A nanobody against a Dyella phage tail assembly protein

An arginine stood out from a helix near the C-terminal end of the target, a phage tail assembly protein from Dyella sp. M7H15-1, and the starting nanobody gathered side chains and backbone around it. All structures here were computed, and every change in binding was a prediction rather than a measurement.

Target sequence, possibly a single domain: MWKTWFTTAAAWICCRLRARHWGCDVSDDYQKPDYIEEVDGGVVITLAAPATINGQSVQTLSMREPCGRDLKAAQNAKGTDADKEFRLFANLLECTPADVEELTLRNLRRVQEAFKFFRGSDQSE

Starting nanobody: QVQLVESGGGLVQPGRSLRLSCAASGYTLFLSDVAWYRQAPGKQRELVASIFSPFYIEYADSVKGRFTISRDNGKNTVYLQMNSLKPEDTAVYYCNVKDYDYWGQGTQVTVSS

Folding the sequences together gives this model.
Amino acid sequence: MWKTWFTTAAAWICCRLRARHWGCDVSDDYQKPDYIEEVDGGVVITLAAPATINGQSVQTLSMREPCGRDLKAAQNAKGTDADKEFRLFANLLECTPADVEELTLRNLRRVQEAFKFFRGSDQSE
Amino acid sequence: QVQLVESGGGLVQPGRSLRLSCAASGYTLFLSDVAWYRQAPGKQRELVASIFSPFYIEYADSVKGRFTISRDNGKNTVYLQMNSLKPEDTAVYYCNVKDYDYWGQGTQVTVSS
């Protein structure tokens, strides 16, 4: 049974707006990417290519679960929206903003998806 | 109470421009996944553009190069700049915050001579 557009409204769910079909599972309304693994207190992100974090070459990143204080601190930081994003991710990854800035766009995208995972998974029913 | 208010729609001639605004209240758009969708009569609602951050922006193929999505976090508003409008861009345009599945009421865009 497909979810109706009104109940999910989000195109992201099954990518089939207003469609009802047995291939769409209500329990999977928010899909976690394959490169994100949930662990106690956060997620582990498998990178598309090795990155340098805190002076070390790594193939995974650990992102702790964000809270409201993290978001507030980032919003109050000086700089552009990009600077604020980099500061937020550096805090969650326990590294420097410079480390985040040096990520390839493919790796940055994976970090962004990990953050979106936490933000989406906090949706109340 | 989250509220999304779209504005900036109207009737314009082909080749002209419009700028749509989606102003949010009760919810910060900072690092939220915000999208513009459109729906023409008798058609399915389709994604037009989405923005998570300056480095994570997506466009439908049909609008690439003509439309630009942007966000002003100070005004808690997302914009859609629509240039070189065509009759096939005629639709109701909706703002959506994917994080909590919030939708605005929509704003009508009509492109005709």

Residues were numbered sequentially along each chain, not by an antibody scheme. That arginine, the target's Arg119, met the binder's CDR1 and CDR3, while CDR2 lay against the target's helices. Each variant was made from, and compared with, the best design so far.

1. The first variant combined F52W and D101E. In CDR2, Phe52 had rested against the target's Gln112, Phe115 and Lys116; in CDR3, Asp101 had no steady partner. The pair was predicted to destabilize the complex greatly and was dropped. No reliable binding arrangement emerged, perhaps because tryptophan overfilled the phenylalanine's place.

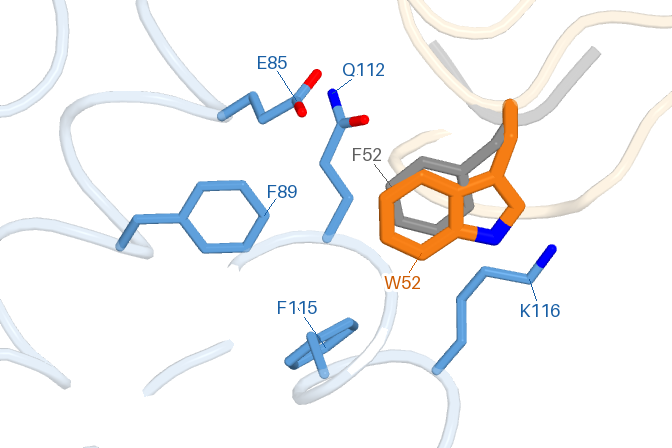
F52W near target Gln112, Phe115 and Lys116, with the old side chain gray, the new one orange and the target's residues blue. Dashes in these pictures mark polar contacts in a single prediction; the description keeps to bonds found in a majority of the models.

2. K98H and D101N changed CDR3 residues that had no lasting hold on the target. Predicted stability stayed about the same, and the starting design was retained. The binder shifted and Asn101 met the target's Trp12, with no evident benefit, while His98 remained unengaged.

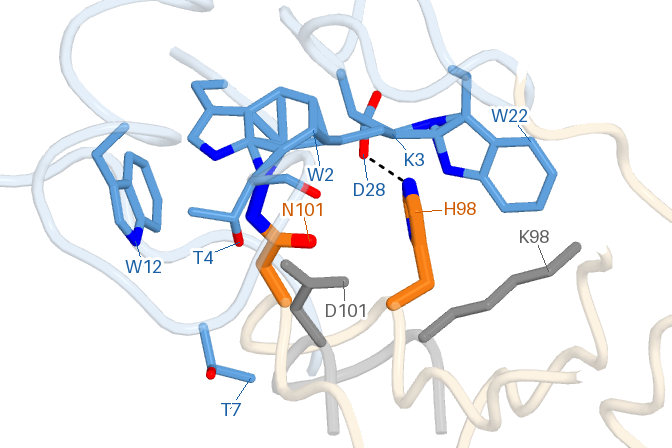
K98H and D101N with target residues including Trp12, Trp22 and Asp28.

3. Next came L31M and Y56L. Leu31, in CDR1, had lain against target Glu85 and Phe115, its backbone hydrogen-bonded to Arg119. Tyr56, in CDR2, had covered target Arg109, Gln112 and Glu113, hydrogen-bonding to the last. The variant was predicted neither to stabilize nor to destabilize the complex appreciably, and was set aside. Flexible Met31 additionally reached target Leu71, Leu88 and Phe89, but Leu56 lost Glu113 and the binder's Ser32 lost its bond to Arg119. Gains and losses may have cancelled.

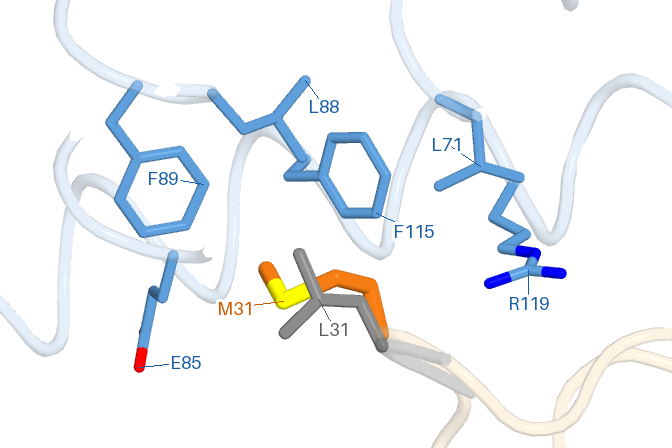
L31M among target Leu71, Glu85, Leu88, Phe89 and Phe115.

4. F30S and F55W replaced two phenylalanines. Phe30, in CDR1, had nestled against target Leu71, Ala74, Gln75 and Lys84, and Phe55, in CDR2, against Ala82, Phe86 and Leu108. A large destabilization was predicted, so neither was kept. The binder could not be placed with confidence. Serine plausibly left a nonpolar patch uncovered, though tryptophan's bulk might also have interfered.

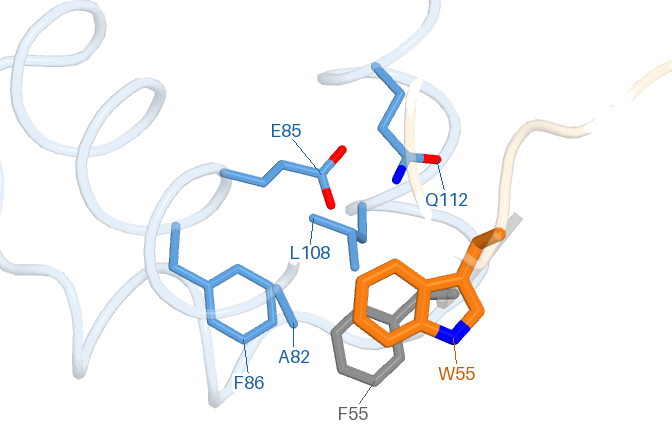
F55W beside target Ala82, Phe86 and Leu108.

5. F30D and F55R put charges in place of the same rings, which had faced the target's Leu71 and Phe86, respectively. This pair was predicted to destabilize the complex severely and was discarded. Again the modelled placement was uncertain. Burying a charge against nonpolar surface costs it its water, a likely problem at either position.

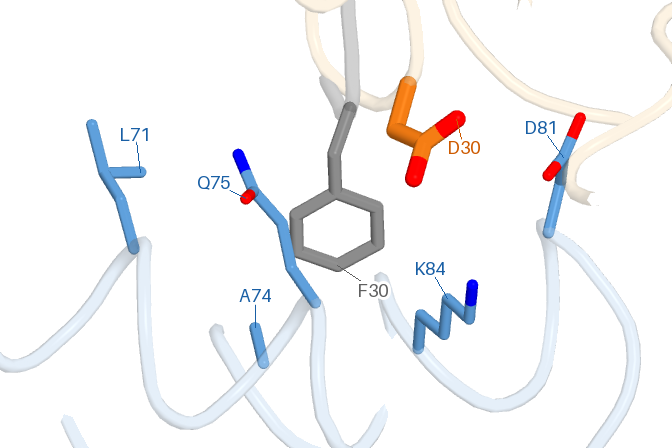
F30D near target Leu71, Ala74, Gln75 and Lys84.

6. F52I exchanged the ring lying on target Phe115 for a branched aliphatic side chain, while D101S shortened the unengaged Asp101. The predicted complex was far less stable, and the starting design stayed. There was no trustworthy interface to inspect. Since Asp101 had already been replaced without evident harm, suspicion fell on the loss of Phe52.

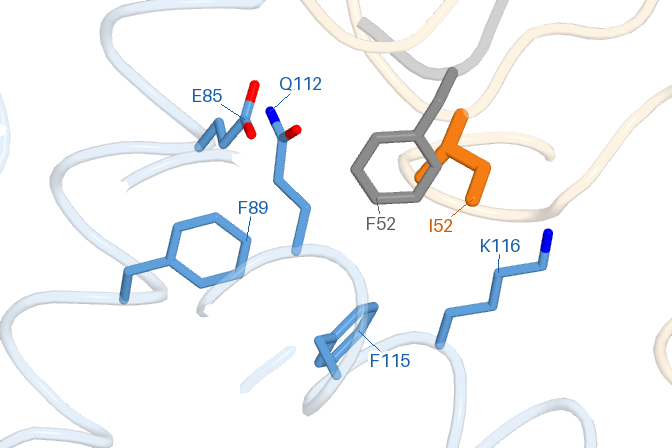
F52I facing target Phe89, Gln112, Phe115 and Lys116.

7. F55L and Y56R altered neighbors in CDR2: Phe55 from the patch around target Phe86, and Tyr56 from beside Arg109 and Glu113. Predicted stability hardly moved, and the variant was not adopted. Leu55 held only Phe86. Arg56 formed a salt bridge with Glu113 but approached the target's positive Arg109 and Lys116, so repulsion may have offset the attraction.

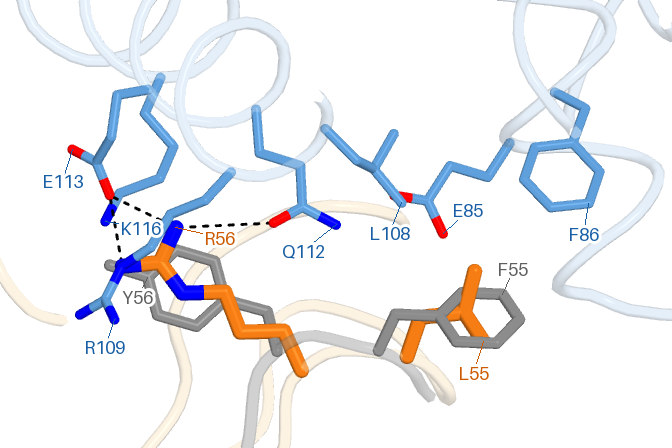
Y56R and F55L with target Phe86, Arg109, Glu113 and Lys116.

8. In CDR3, D99R reversed the charge of an aspartate that had formed a salt bridge with target Arg119, and Y100N replaced a tyrosine resting on Gln123. Together they were predicted to stabilize the complex, and this became the best design so far. The binder shifted, Arg99 reached target Tyr30 and Gly120, and Asn100 only grazed the surface. The salt bridge was evidently dispensable, although the gain could not be assigned to either substitution alone.

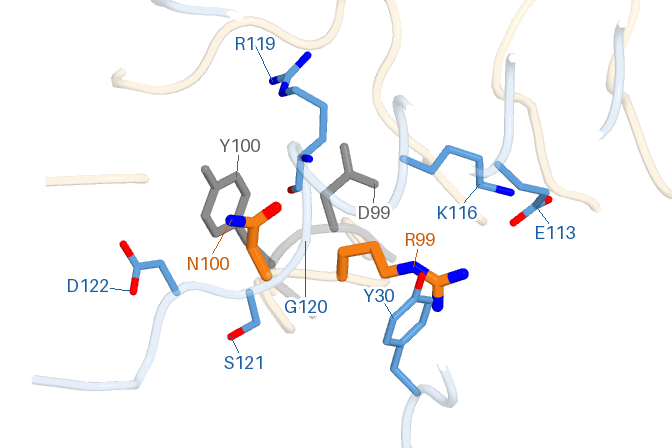
D99R and Y100N near target Tyr30, Arg119 and Gly120.

9. S32A and D101Q followed. By now Ser32, in CDR1, only brushed target Arg119, and Asp101 still had no partner. The prediction was a more stable complex, and both substitutions were carried forward. Ala32 stayed marginal, while Gln101 lay against the target's Asp28. Removing a negative charge near that aspartate may have helped, though a neutral Asn101 had brought no gain in variant 2, and alanine may have contributed.

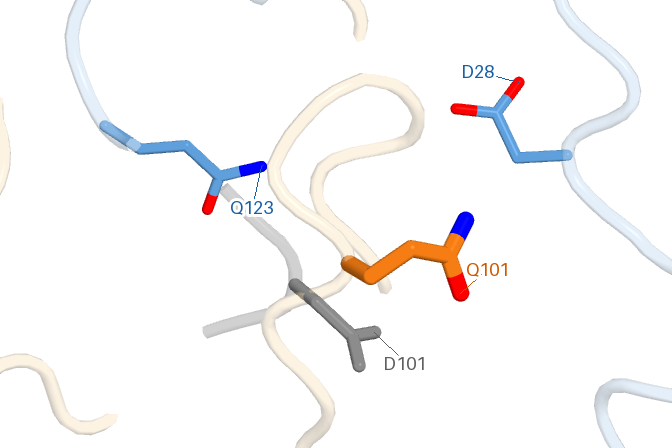
D101Q with target Asp28 and Gln123.

10. F52Y added a hydroxyl to the ring that now touched target Phe89 as well as Phe115, and S53G removed a CDR2 side chain hydrogen-bonded to Glu85 and Gln112. These were predicted to destabilize the complex strongly and were rejected. In the shifted complex, Tyr52 lost both target phenylalanines, Gly53 held nothing, and the backbone of the binder's Leu31 let go of Arg119. An ill-fitting hydroxyl, the missing serine bonds, or both could have been responsible.

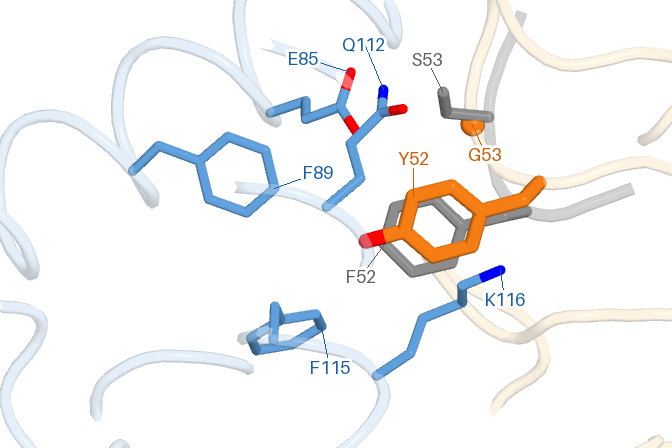
F52Y and S53G near target Glu85, Phe89, Gln112 and Phe115.

11. L31H was paired with F55L. Leu31 had sat against target Glu85 and Phe115, and Phe55 against Phe86. Destabilization was predicted, and the best design so far stood. His31 hydrogen-bonded to Glu85 and touched Leu88, while Leu55 kept Phe86. As F55L had appeared in a neutral variant, histidine was the likelier cause, perhaps too polar for these largely nonpolar surroundings.

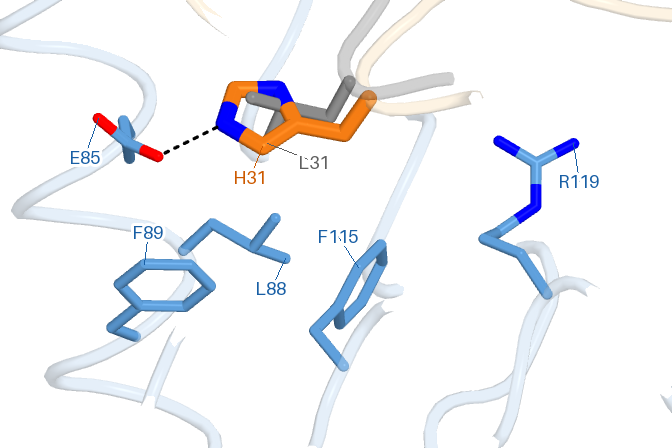
L31H among target Glu85, Leu88, Phe89 and Phe115.

12. Y56R returned, with R99E. Tyr56 now hydrogen-bonded to target Glu113 and Lys116, while Arg99 touched Tyr30 and bonded to the backbone of Lys116 and Phe117. The complex was predicted to be about as stable as before, and neither substitution was taken up. Arg56 again met both opposite and like charges. Glu99 lay against target Lys116 and Arg119, whose positive charge may have compensated for the lost backbone bonds.

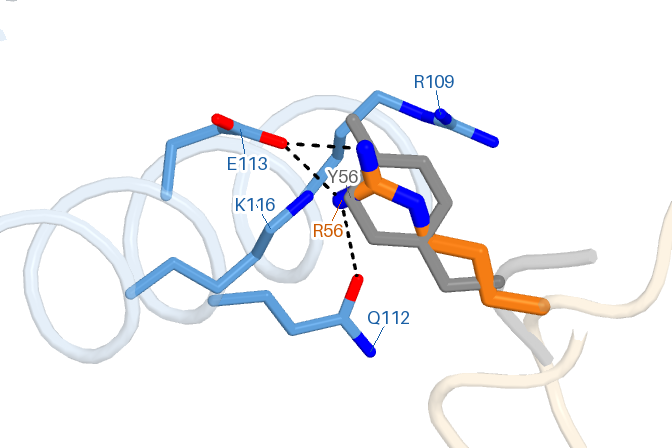
Y56R beside target Arg109, Gln112, Glu113 and Lys116.

13. F52S took away the ring touching target Phe89 and Phe115, and Q101K replaced the glutamine beside Asp28. This variant was predicted to destabilize the complex greatly and went no further. Ser52 retained only Lys116, Lys101 found no partner, and the shifted binder lost the bond from its Ser53 to target Glu85. Serine was probably too small to fill the ring's space.

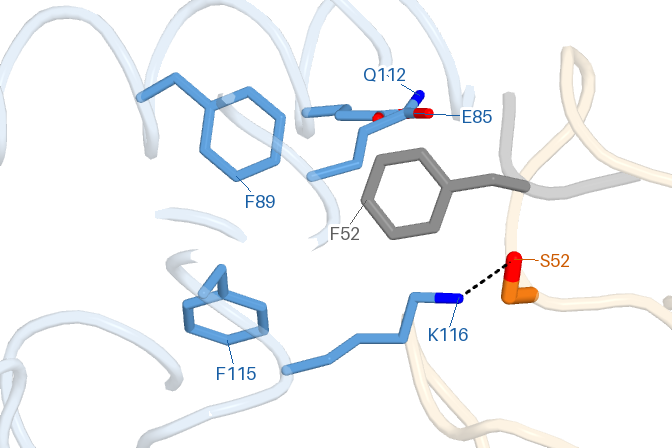
F52S facing target Phe89, Gln112, Phe115 and Lys116.

14. Y27L and R99K came next. Tyr27, in CDR1, had leaned on and hydrogen-bonded to target Arg119, and Arg99 had bonded to the target's backbone. The pair was predicted to destabilize the complex and was left behind. Leu27, lacking a hydroxyl, scarcely reached Arg119. Lys99 touched Gly120 and Gln123 but made no backbone bonds. Either loss might have mattered, and preserving the positive charge did not save the variant.

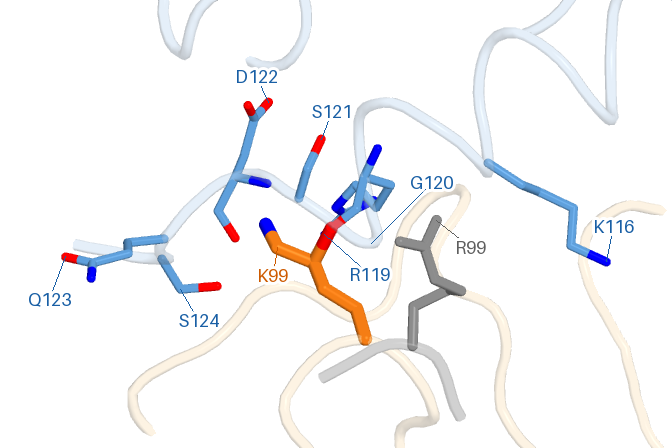
R99K near target Lys116, Arg119, Gly120 and Gln123.

15. F55L was tried with Y102N. Phe55 had rested on target Phe86, whereas Tyr102, in CDR3, had only skimmed Gln123. This combination was predicted to stabilize the complex and became the best design so far. Leu55 kept Phe86, Asn102 made no steady contact, and the binder shifted, with Arg99 also bonding to the backbone of target Gly120. That adjustment may have helped, but the contacts did not reveal which substitution caused it.

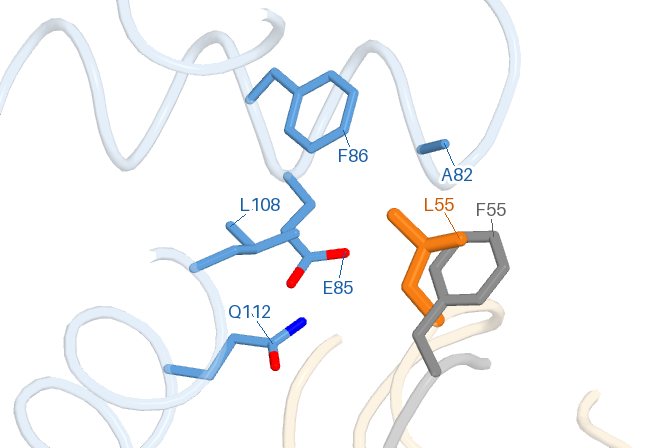
F55L beside target Ala82, Phe86 and Leu108.

16. D33W replaced a CDR1 aspartate that formed a salt bridge with target Lys116, and R99D undid the arginine bonded to the target's backbone. A less stable complex was predicted, so both were dropped. Trp33 touched Lys116 but could not pair with its charge, and Asp99 traded the arginine's bonds for a salt bridge with Arg119. Since an acid at position 99 had been tolerated in variant 12, losing Asp33 was a plausible contributor.

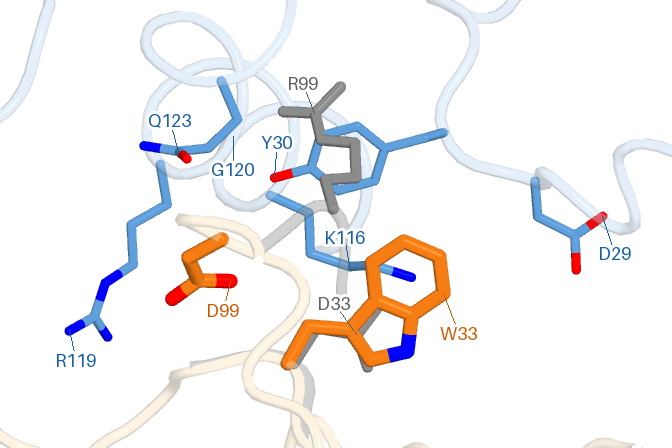
R99D and D33W near target Tyr30, Lys116 and Arg119, with the old binder laid onto the new pose.

17. L31Y and F52L swapped aliphatic and aromatic character at two positions that both touched target Phe115. They were predicted to destabilize the complex severely and were not kept. No dependable arrangement was found. Tyrosine may have crowded the site, and leucine may have failed to replace the flat ring.

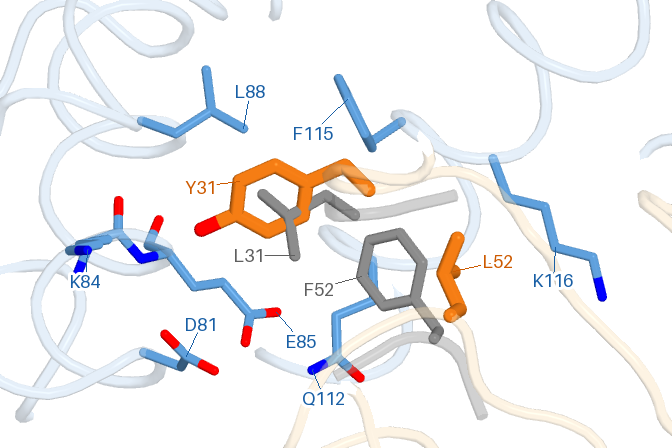
L31Y and F52L around target Glu85, Leu88 and Phe115.

18. F30L replaced the ring spanning target Leu71, Ala74, Gln75 and Lys84, and L55I reshaped the side chain on Phe86. The pair was predicted to destabilize the complex and was rejected. Ile55 still touched Phe86, but Leu30 no longer reached Leu71 or Lys84, which suggested that it was too small for this patch.

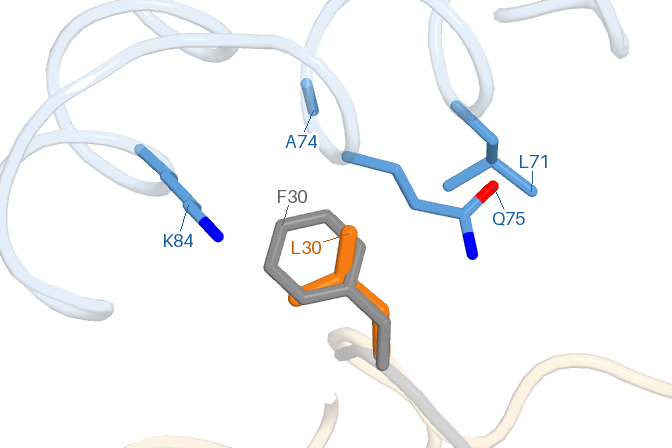
F30L near target Leu71, Ala74, Gln75 and Lys84.

The overall best was variant 15, carrying S32A, F55L, D99R, Y100N, D101Q and Y102N. It was predicted to form a far more stable complex than the starting design, with a confidently modelled interface.

Final nanobody: QVQLVESGGGLVQPGRSLRLSCAASGYTLFLADVAWYRQAPGKQRELVASIFSPLYIEYADSVKGRFTISRDNGKNTVYLQMNSLKPEDTAVYYCNVKRNQNWGQGTQVTVSS

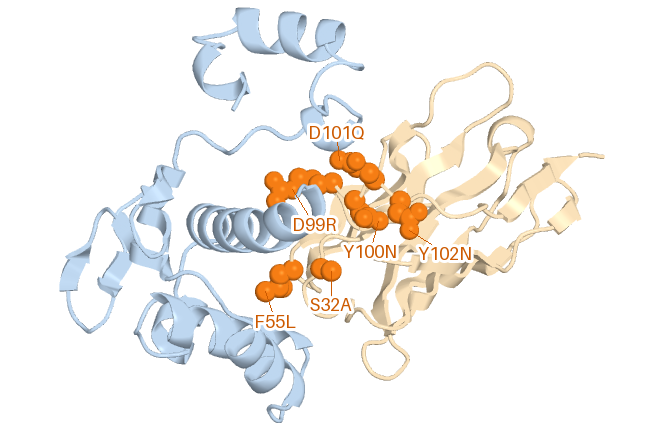
The whole final complex, with the target pale blue, the binder pale orange and the side chains that differ from the start as orange spheres.

What did this target want? Substitutions always came in pairs, so the lessons were inferences. The predictions favored a nonpolar core, with binder Phe52 against target Phe89 and Phe115, and binder Phe30 across Leu71 and Ala74. Position 31 suited leucine or methionine, and leucine sufficed at position 55, against target Phe86.

Around that core, the predictions favored polar partners: the binder's Tyr27 and CDR1 backbone for target Arg119, Asp33 for Lys116, Ser53 for Glu85, and Tyr56 for Glu113, although position 56 tolerated alternatives. In CDR3 they favored Arg99 reaching the target's backbone, with glutamate a possible substitute, followed by neutral amides, of which Gln101 finally bonded to target Asp25. They argued against replacing Phe52 at all, shrinking Phe30, putting histidine or tyrosine at position 31, or placing charges on the nonpolar patches.